# Shaping an antibody interface on the HigA antitoxin

The target was a HigA family addiction module antitoxin from Thalassospira, possibly one domain of it. The antibody Fv sat on a short loop and the helices around it, a surface mixing acidic and hydrophobic side chains.

Target sequence: MSMTARKPVSVGEMLVTEFMEPMELIQTALAEAMGVPRKHVNELCNNRRRITAETATVLARVFGNSAEFWINIQARNVLNSRLSSSANA

Starting Fv: VH: EVQLVESGGGLVQPGGSLRLSCAASGFTFSEGFYHWVRQAPGKGLEWVARIDTEFSRTRYADSVKGRFTISADTSKNTAYLQMNSLRAEDTAVYYCARTQLDPTNINTLKDYWGQGTLVTVSS VL: DIQMTQSPSSLSASVGDRVTITCRASQDIYSNGYNQLAWYQQKPGKAPKLLIYWASNLESGVPSRFSGSGSGTDFTLTISSLQPEDFATYYCQQRYSMLRTFGQGTKVEIK

Predicted structure:
């Protein structure tokens, strides 16, 4: 685990750069596949919505990976945020 | 109907600059992946650059990085390729292409191409 | 960069022939549940046309005589019974990396 050396990739960054961009998947198409409003996807892409276990499961189904993948990315970001705040650097 | 129309090609001297345009119609321009692909006379296809108009994220081939800039103006439904420091090897037909997964079936890719615009960099 | 190597660079065939074109990627291009390989057809003076994506999925409106196969690094485009309109140049393209690359092309000519 990196303590404070570098900011981990956010859920939104991972979603956009490692999944949507390579697949050339637009937000409207992802929203349709997830069964959620486009606004929900936009918020995920822009890190304005935290993922739930349900959302992680839906993302995993759409992309063919695991819910743990998405949950762990979020968990790393939450942990890094708290470490950065408390470091007083 | 759905169309991509390139413009702005022409004759330019080495070291010069040129801006290509790709006007889109029949699309929701604010959500799309727009590519430039070029083809030198008698040669194969070479991917050049891509922009994601939703997030303005750009990617470039190494051969053009630092010299070319892809951009988009959603108010004009137009993508652009600004080409600076042009070289003879940049001579090609430049195609604009839009790709996306179908919103109603993400197992289907949709790919649209313009007819191309010729750029000639005279030696 | 991921290099894409096609074979052959050109071939001559007759209407009705079975034609096979191969494409090799310099690394495994499987990601997100799919082989990230597309096949394009291009006729002189025209823009490329997508035939196959994800190695084996036919684009809408593409005749069923076209098929794609392969996985990992080795891919094949097959035309089961060549038609007059199929004389063209064919390109493979990897979509695995953010930096797309095409193969050098395979020209299919009438014999």
């Amino acid at each position: 685990m990196s303590m404070t050396a570098r900011k981990p990739v956010s859920v939104g960054e991972m979603l956009v750069t490692e999944f949507m961009e390579p697949m050339e998947l637009i937000q409207t198409a992802l929203a349709e596949a997830m069964g959620v409003p486009r606004k929900h996807v936009n918020e995920l892409c822009n890190n304005r919505r935290r993922i739930t276990a349900e959302t992680a499961t839906v993302l995993a189904r759409v992309f063919g990976n695991s819910a743990e993948f998405w949950i762990n990315i979020q968990a790393r970001n939450v942990l890094n945020s708290r470490l950065s705040s408390s470091a007083n650097a | 109907e759905v169309q991509l129309v390139e413009s702005g090609g022409g004759l330019v001297q080495p070291g010069g600059s040129l801006r290509l345009s790709c006007a889109a119609s029949g699309f929701t321009f604010s959500e799309g992946f727009y590519h430039w692909v070029r083809q030198a006379p008698g040669k194969g296809l070479e991917w050049v650059a891509r922009i994601d108009t939703e997030f303005s994220r750009t990617r470039y081939a190494d051969s053009v990085k630092g010299r070319f800039t892809i951009s988009a103006d959603t108010s004009k439904n137009t993508a652009y390729l600004q080409m600076n420091s042009l070289r003879a090897e940049d001579t090609a037909v430049y195609y604009c292409a839009r790709t996306q997964l179908d919103p109603t079936n993400i197992n289907t890719l949709k790919d649209y191409w313009g007819q191309g615009t010729l750029v000639t960099v005279s030696s | 960069d991921i290099q894409m190597t096609q074979s052959p660079s050109s071939l001559s065939a007759s209407v009705g022939d079975r034609v096979t074109i191969t494409c090799r990627a310099s690394q495994d291009i499987y990601s997100n549940g799919y082989n990230q390989l597309a096949w394009y057809q291009q006729k002189p003076g025209k823009a490329p046309k997508l035939l196959i994506y994800w190695a084996s999925n036919l684009e809408s409106g593409v005749p069923s005589r076209f098929s794609g196969s392969g996985s990992g690094t080795d891919f094949t485009l097959t035309i089961s019974s060549l038609q007059p309109e199929d004389f063209a140049t064919y390109y493979c393209q990897q979509r695995y990396s953010m930096l797309r690359t095409f193969g050098q092309g395979t020209k299919v000519e009438i014999k």

Residues are numbered sequentially along each chain, and antibody residues are marked heavy or light. All structures and binding outcomes were computational estimates, and none was measured. Each step was compared with the parent, the best design up to that point.

## The light-chain edge and CDR-H2

Step 1 was light N32->F in CDR-L1, where the asparagine lay against target F19 and M23. The swap was predicted to strengthen binding and was carried forward. Phenylalanine kept those neighbours and added target P22, so an aromatic ring probably covered this nonpolar patch better than a small amide.

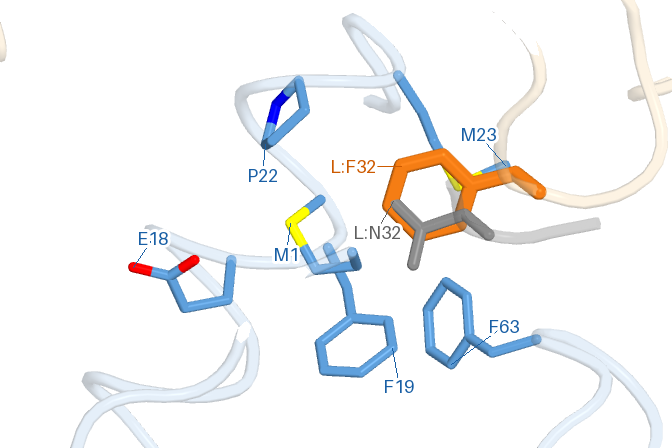
Light N32->F near target F19, P22 and M23, with the old side chain gray, the new one orange and target residues blue. These views use one predicted model apiece and draw its polar contacts as dashes; the description keeps to bonds found in a majority of the models.

Step 2 combined heavy R50->K + heavy R59->L + heavy I106->V. Both arginines formed salt bridges with target E21, while the isoleucine packed against target L25, A29 and A33. Predicted binding was sharply reduced. The lysine shifted its salt bridge to target E24, the leucine found no steady partner, and the valine only grazed the alanines. Heavy R57 picked up target E21, apparently without compensating. No single swap could be blamed.

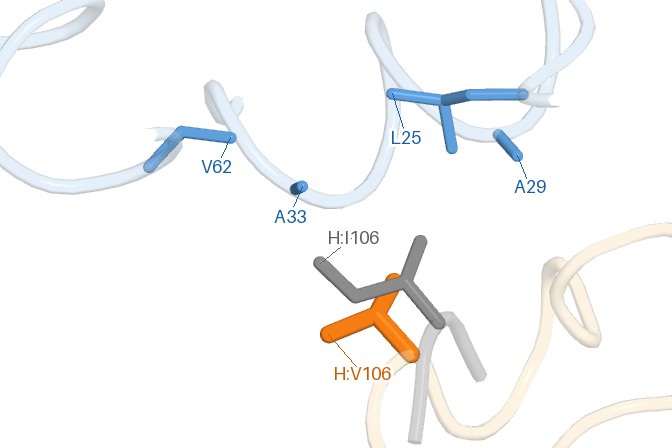
Heavy I106->V beside target L25, A29, A33 and V62.

Step 3 tried light M98->L in CDR-L3, where methionine rested on target E21 and P22. This came out ahead in the prediction and joined the parent. Leucine touched the same residues, so the contacts did not explain the gain, though a less flexible side chain may have helped.

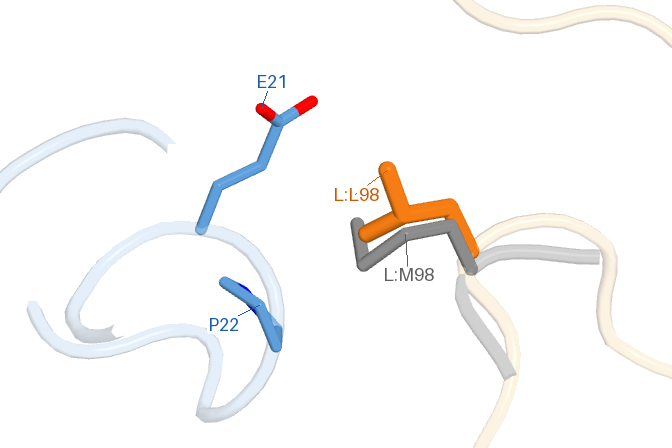
Light M98->L next to target E21 and P22.

Step 4, heavy R59->N, replaced one of the arginines paired with target E21. It was expected to reduce affinity. Asparagine made no lasting contact, presumably because it had neither the reach nor the charge for that glutamate.

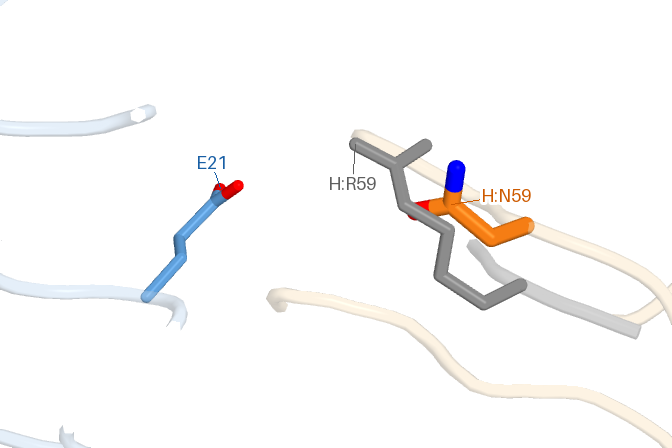
Heavy R59->N with target E21.

Step 5 was heavy T53->P, at a CDR-H2 position with no steady target contact. The variant came out far behind in the prediction. Proline made no contact either, but neighbouring heavy E54 lost its hold on target I26 and Q27 and hydrogen-bonded to target N42 instead. Proline's constrained backbone may have reshaped the loop.

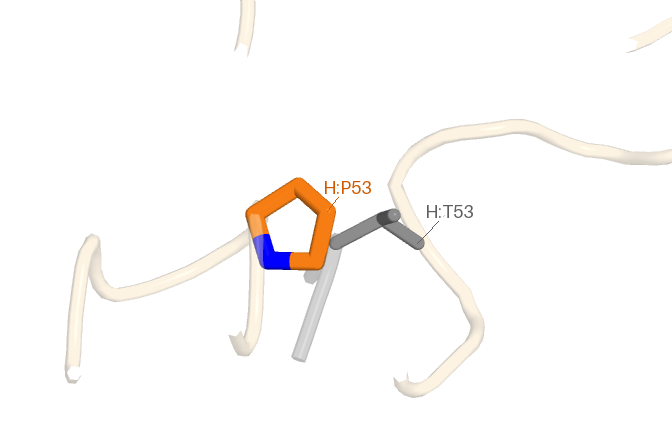
Heavy T53->P, with no target residue near enough to draw.

## Around the target's E24–I26 loop

Step 6 made heavy L101->F in CDR-H3, where leucine packed against target L25. This was predicted to weaken binding greatly. The ring touched more of the target, spanning M23, E24 and L25, so the contacts alone gave no explanation. It may have been too bulky to sit comfortably there.

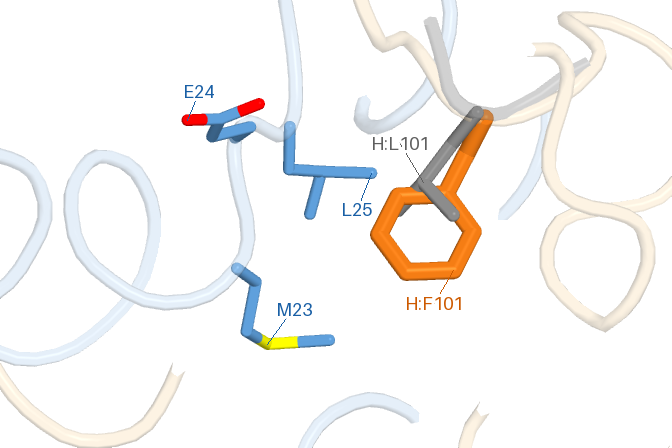
Heavy L101->F against target M23, E24 and L25.

Step 7 joined heavy E31->Q + heavy P103->K + light R95->F. The glutamate touched target I26, hydrogen-bonded to T28 and paired with R38. The proline skimmed target T28, A29 and E32, and the arginine paired with target E24. Predicted binding was severely reduced, and no reliable pose emerged. Removing charged partners for both R38 and E24 was a plausible cause, although the proline swap could also have contributed.

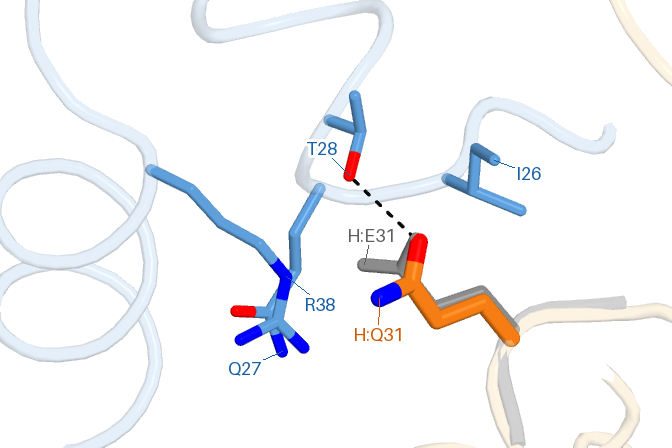
Heavy E31->Q near target I26, Q27, T28 and R38.

Step 8 tested heavy F33->L in CDR-H1, whose ring lay across target E21, E24 and I26. The swap was expected to reduce affinity substantially, and the antibody could no longer be placed with confidence. Leucine probably could not replace the broad, flat surface of the ring.

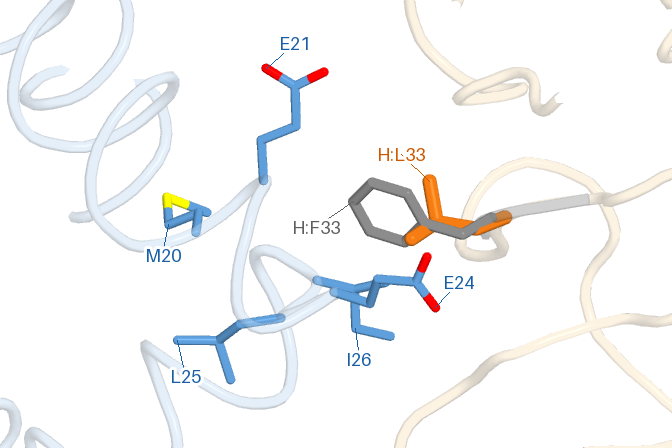
Heavy F33->L laid onto the parent's pose, with target M20, E21, E24, L25 and I26.

Step 9 took heavy I106->V alone, shortening the side chain that met target L25, A29 and A33. It came out behind in the prediction. Valine packed only against A29, suggesting that isoleucine's extra carbon was needed to span this hydrophobic patch.

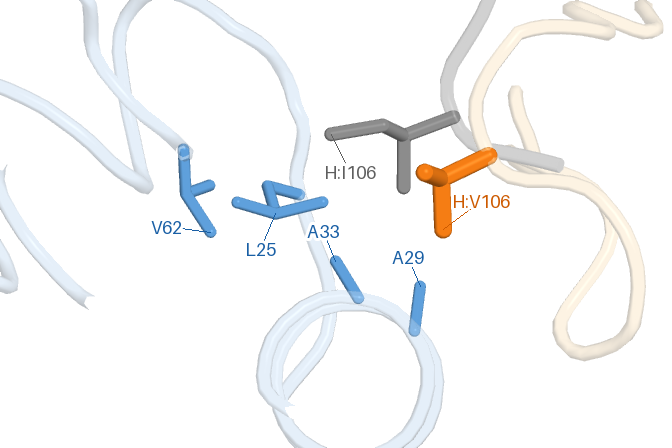
Heavy I106->V facing target L25, A29, A33 and V62.

## CDR-H2 and the surrounding rim

Step 10 combined heavy R57->K + heavy T104->N + light F32->N. The arginine lay on target V16, the threonine brushed target E32, and the phenylalanine covered target F19, P22 and M23. Predicted binding fell steeply, with no dependable pose. Undoing step 1 probably cost something, but the starting design had docked with that asparagine, so the other swaps likely mattered too.

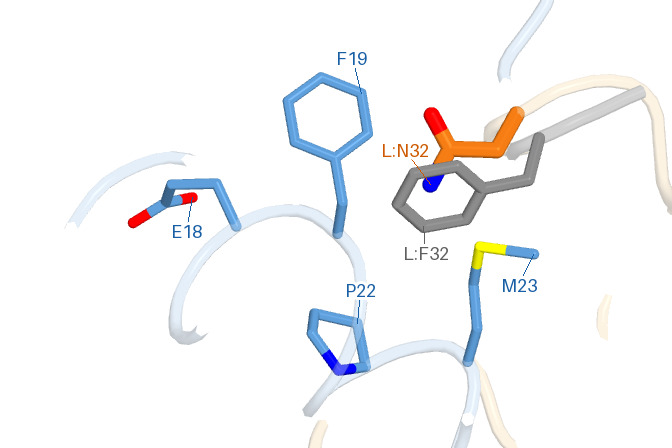
Light F32->N laid onto the parent's pose, with target E18, F19, P22 and M23.

Step 11 was heavy R57->P, again replacing the arginine on target V16. It was predicted to weaken binding drastically and gave no trustworthy pose. Proline removed a long, positive side chain near target E13 and E21 and also restricted the CDR-H2 backbone. Either effect could have been responsible.

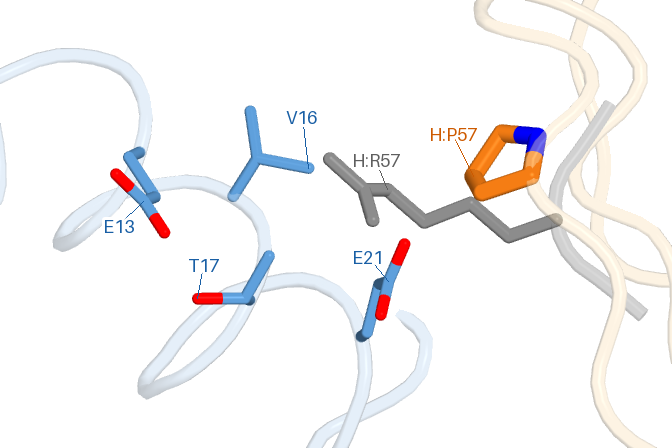
Heavy R57->P near target E13, V16, T17 and E21.

Step 12 brought heavy D52->S + heavy D111->A + light Y34->K. None of the old residues had a steady target contact in the parent. The set was expected to enhance affinity, and all three swaps were kept. The serine lightly touched target E21, while the alanine and lysine made no steady contact. Heavy F33 gained target L25, heavy F55 gained target M20, and heavy R57 gained target E21.

Heavy D52 had sat close to target E21 in the starting design, so relief of charge repulsion was a reasonable guess. However, each swap made the antibody more positive opposite an acidic site, and their contributions were not separated.

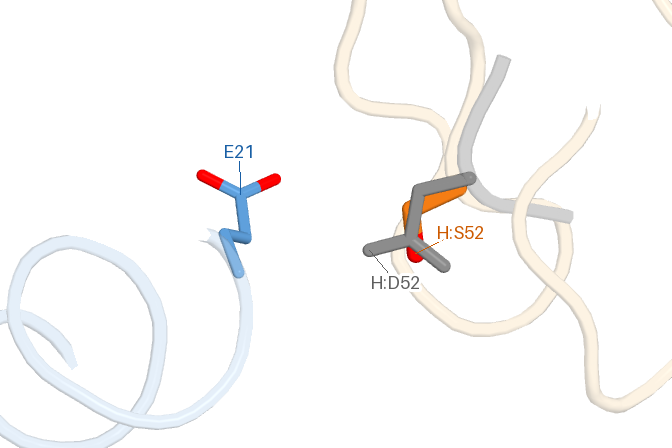
Heavy D52->S beside target E21.

## CDR-L3 and the facing heavy loops

Step 13 was heavy E31->P + light L98->Y + light R100->L. The glutamate engaged target I26, T28 and R38, and the leucine rested on target E21 and P22. The arginine paired with target E24 and hydrogen-bonded to the backbone of P22. Predicted binding was reduced. Proline retained only I26, tyrosine grazed target T17 and E18, and the new leucine had no steady partner. The lost salt bridges and hydrogen bonds were the likeliest cause.

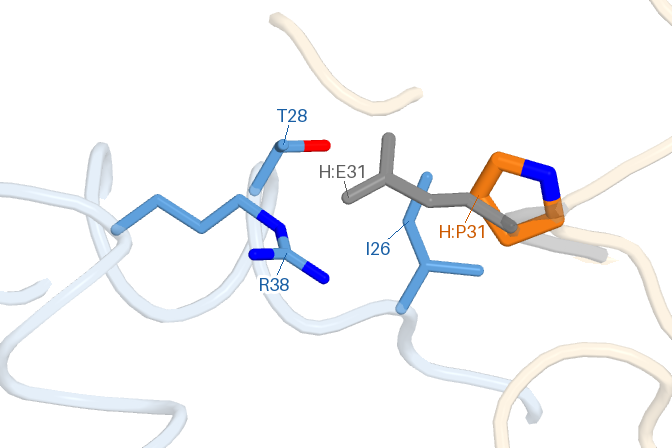
Heavy E31->P with target I26, T28 and R38.

Step 14 isolated light L98->Y, replacing the leucine on target E21 and P22. Predicted binding was essentially unchanged, and the parent stayed. Tyrosine made no steady contact, and light F32 slipped off target P22. The contacts did not explain this tolerance, but the result pointed to the other swaps as the problem in step 13.

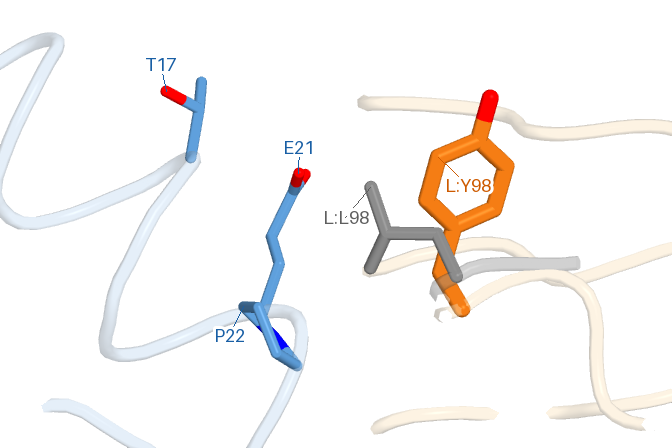
Light L98->Y near target T17, E21 and P22.

Step 15 tried heavy F33->L on the current parent, where the ring touched target E21, E24, L25 and I26. The variant came out behind in the prediction. Unlike in step 8, it held a pose, but leucine reached only E24. Both results suggested that this position needed the ring's breadth.

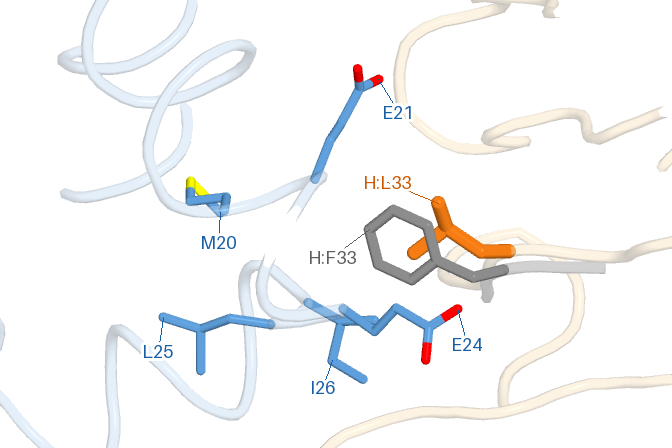
Heavy F33->L among target M20, E21, E24, L25 and I26.

Step 16 combined heavy G32->T + heavy L109->A + light R100->L. The glycine brushed target I26, the leucine brushed target E24, and the arginine held target E24 and the P22 backbone. Together they were expected to reduce affinity markedly. Threonine still just touched I26, the other new residues made no steady contact, and heavy L101 lost its backbone hydrogen bond to target E24. The grip on E24 seemed to have loosened from several sides, with no swap singled out.

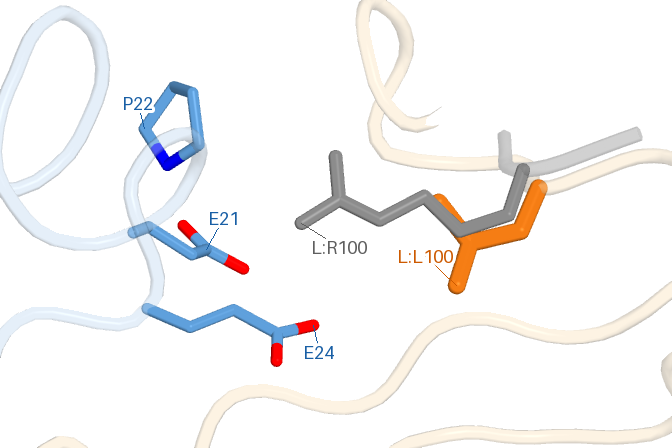
Light R100->L beside target E21, P22 and E24.

Step 17 was heavy S52->A, where serine made glancing contact with target E21. The prediction came out about level, so serine remained. Alanine made the same light contact, implying that the hydroxyl contributed little.

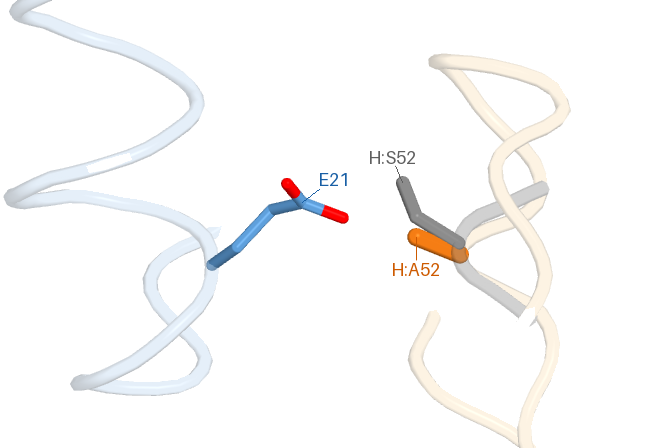
Heavy S52->A next to target E21.

## The assembled interface

The best design came from step 12 and carried light N32->F + light M98->L + heavy D52->S + heavy D111->A + light Y34->K. Its predicted binding was much improved over the start, and its interface was modelled with confidence.

Final Fv: VH: EVQLVESGGGLVQPGGSLRLSCAASGFTFSEGFYHWVRQAPGKGLEWVARISTEFSRTRYADSVKGRFTISADTSKNTAYLQMNSLRAEDTAVYYCARTQLDPTNINTLKAYWGQGTLVTVSS VL: DIQMTQSPSSLSASVGDRVTITCRASQDIYSFGKNQLAWYQQKPGKAPKLLIYWASNLESGVPSRFSGSGSGTDFTLTISSLQPEDFATYYCQQRYSLLRTFGQGTKVEIK

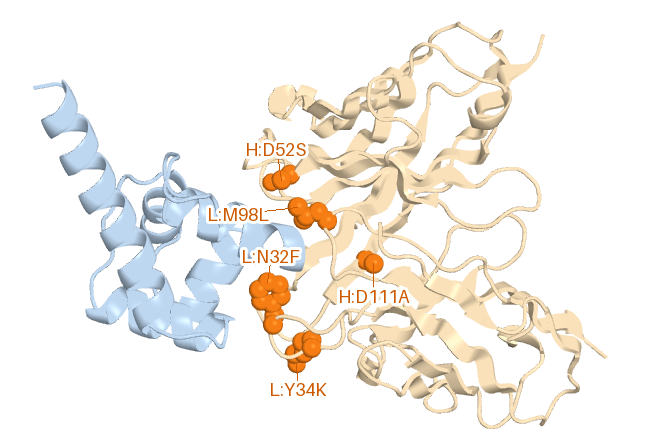
The final complex, with the target pale blue, the antibody pale orange and side chains differing from the start as orange spheres.

## What this target wants

The predictions favored positive partners for the target's glutamates: heavy R50 and R59 for E21, heavy R57 for E13, and light R95 and R100 for E24. Heavy H35, T99 and the L101 backbone also hydrogen-bonded to E24. Target R38 took acidic partners, heavy E31 and E54. Among these charges, only heavy R59 and R57 were swapped alone, so support for the rest came from contacts and combined swaps.

Nonpolar contacts favored particular shapes: aromatic rings at heavy 33 and light 32, leucine over phenylalanine at heavy 101, and isoleucine over valine at heavy 106. Heavy F55 covered target V16, M20 and C45, though it was never varied. Light 98 accepted leucine or tyrosine, and heavy 52 accepted either small, neutral residue tried.

The predictions argued against prolines at heavy 53 or 57, removing salt-bridge partners, shrinking heavy F33 or I106, and enlarging heavy L101.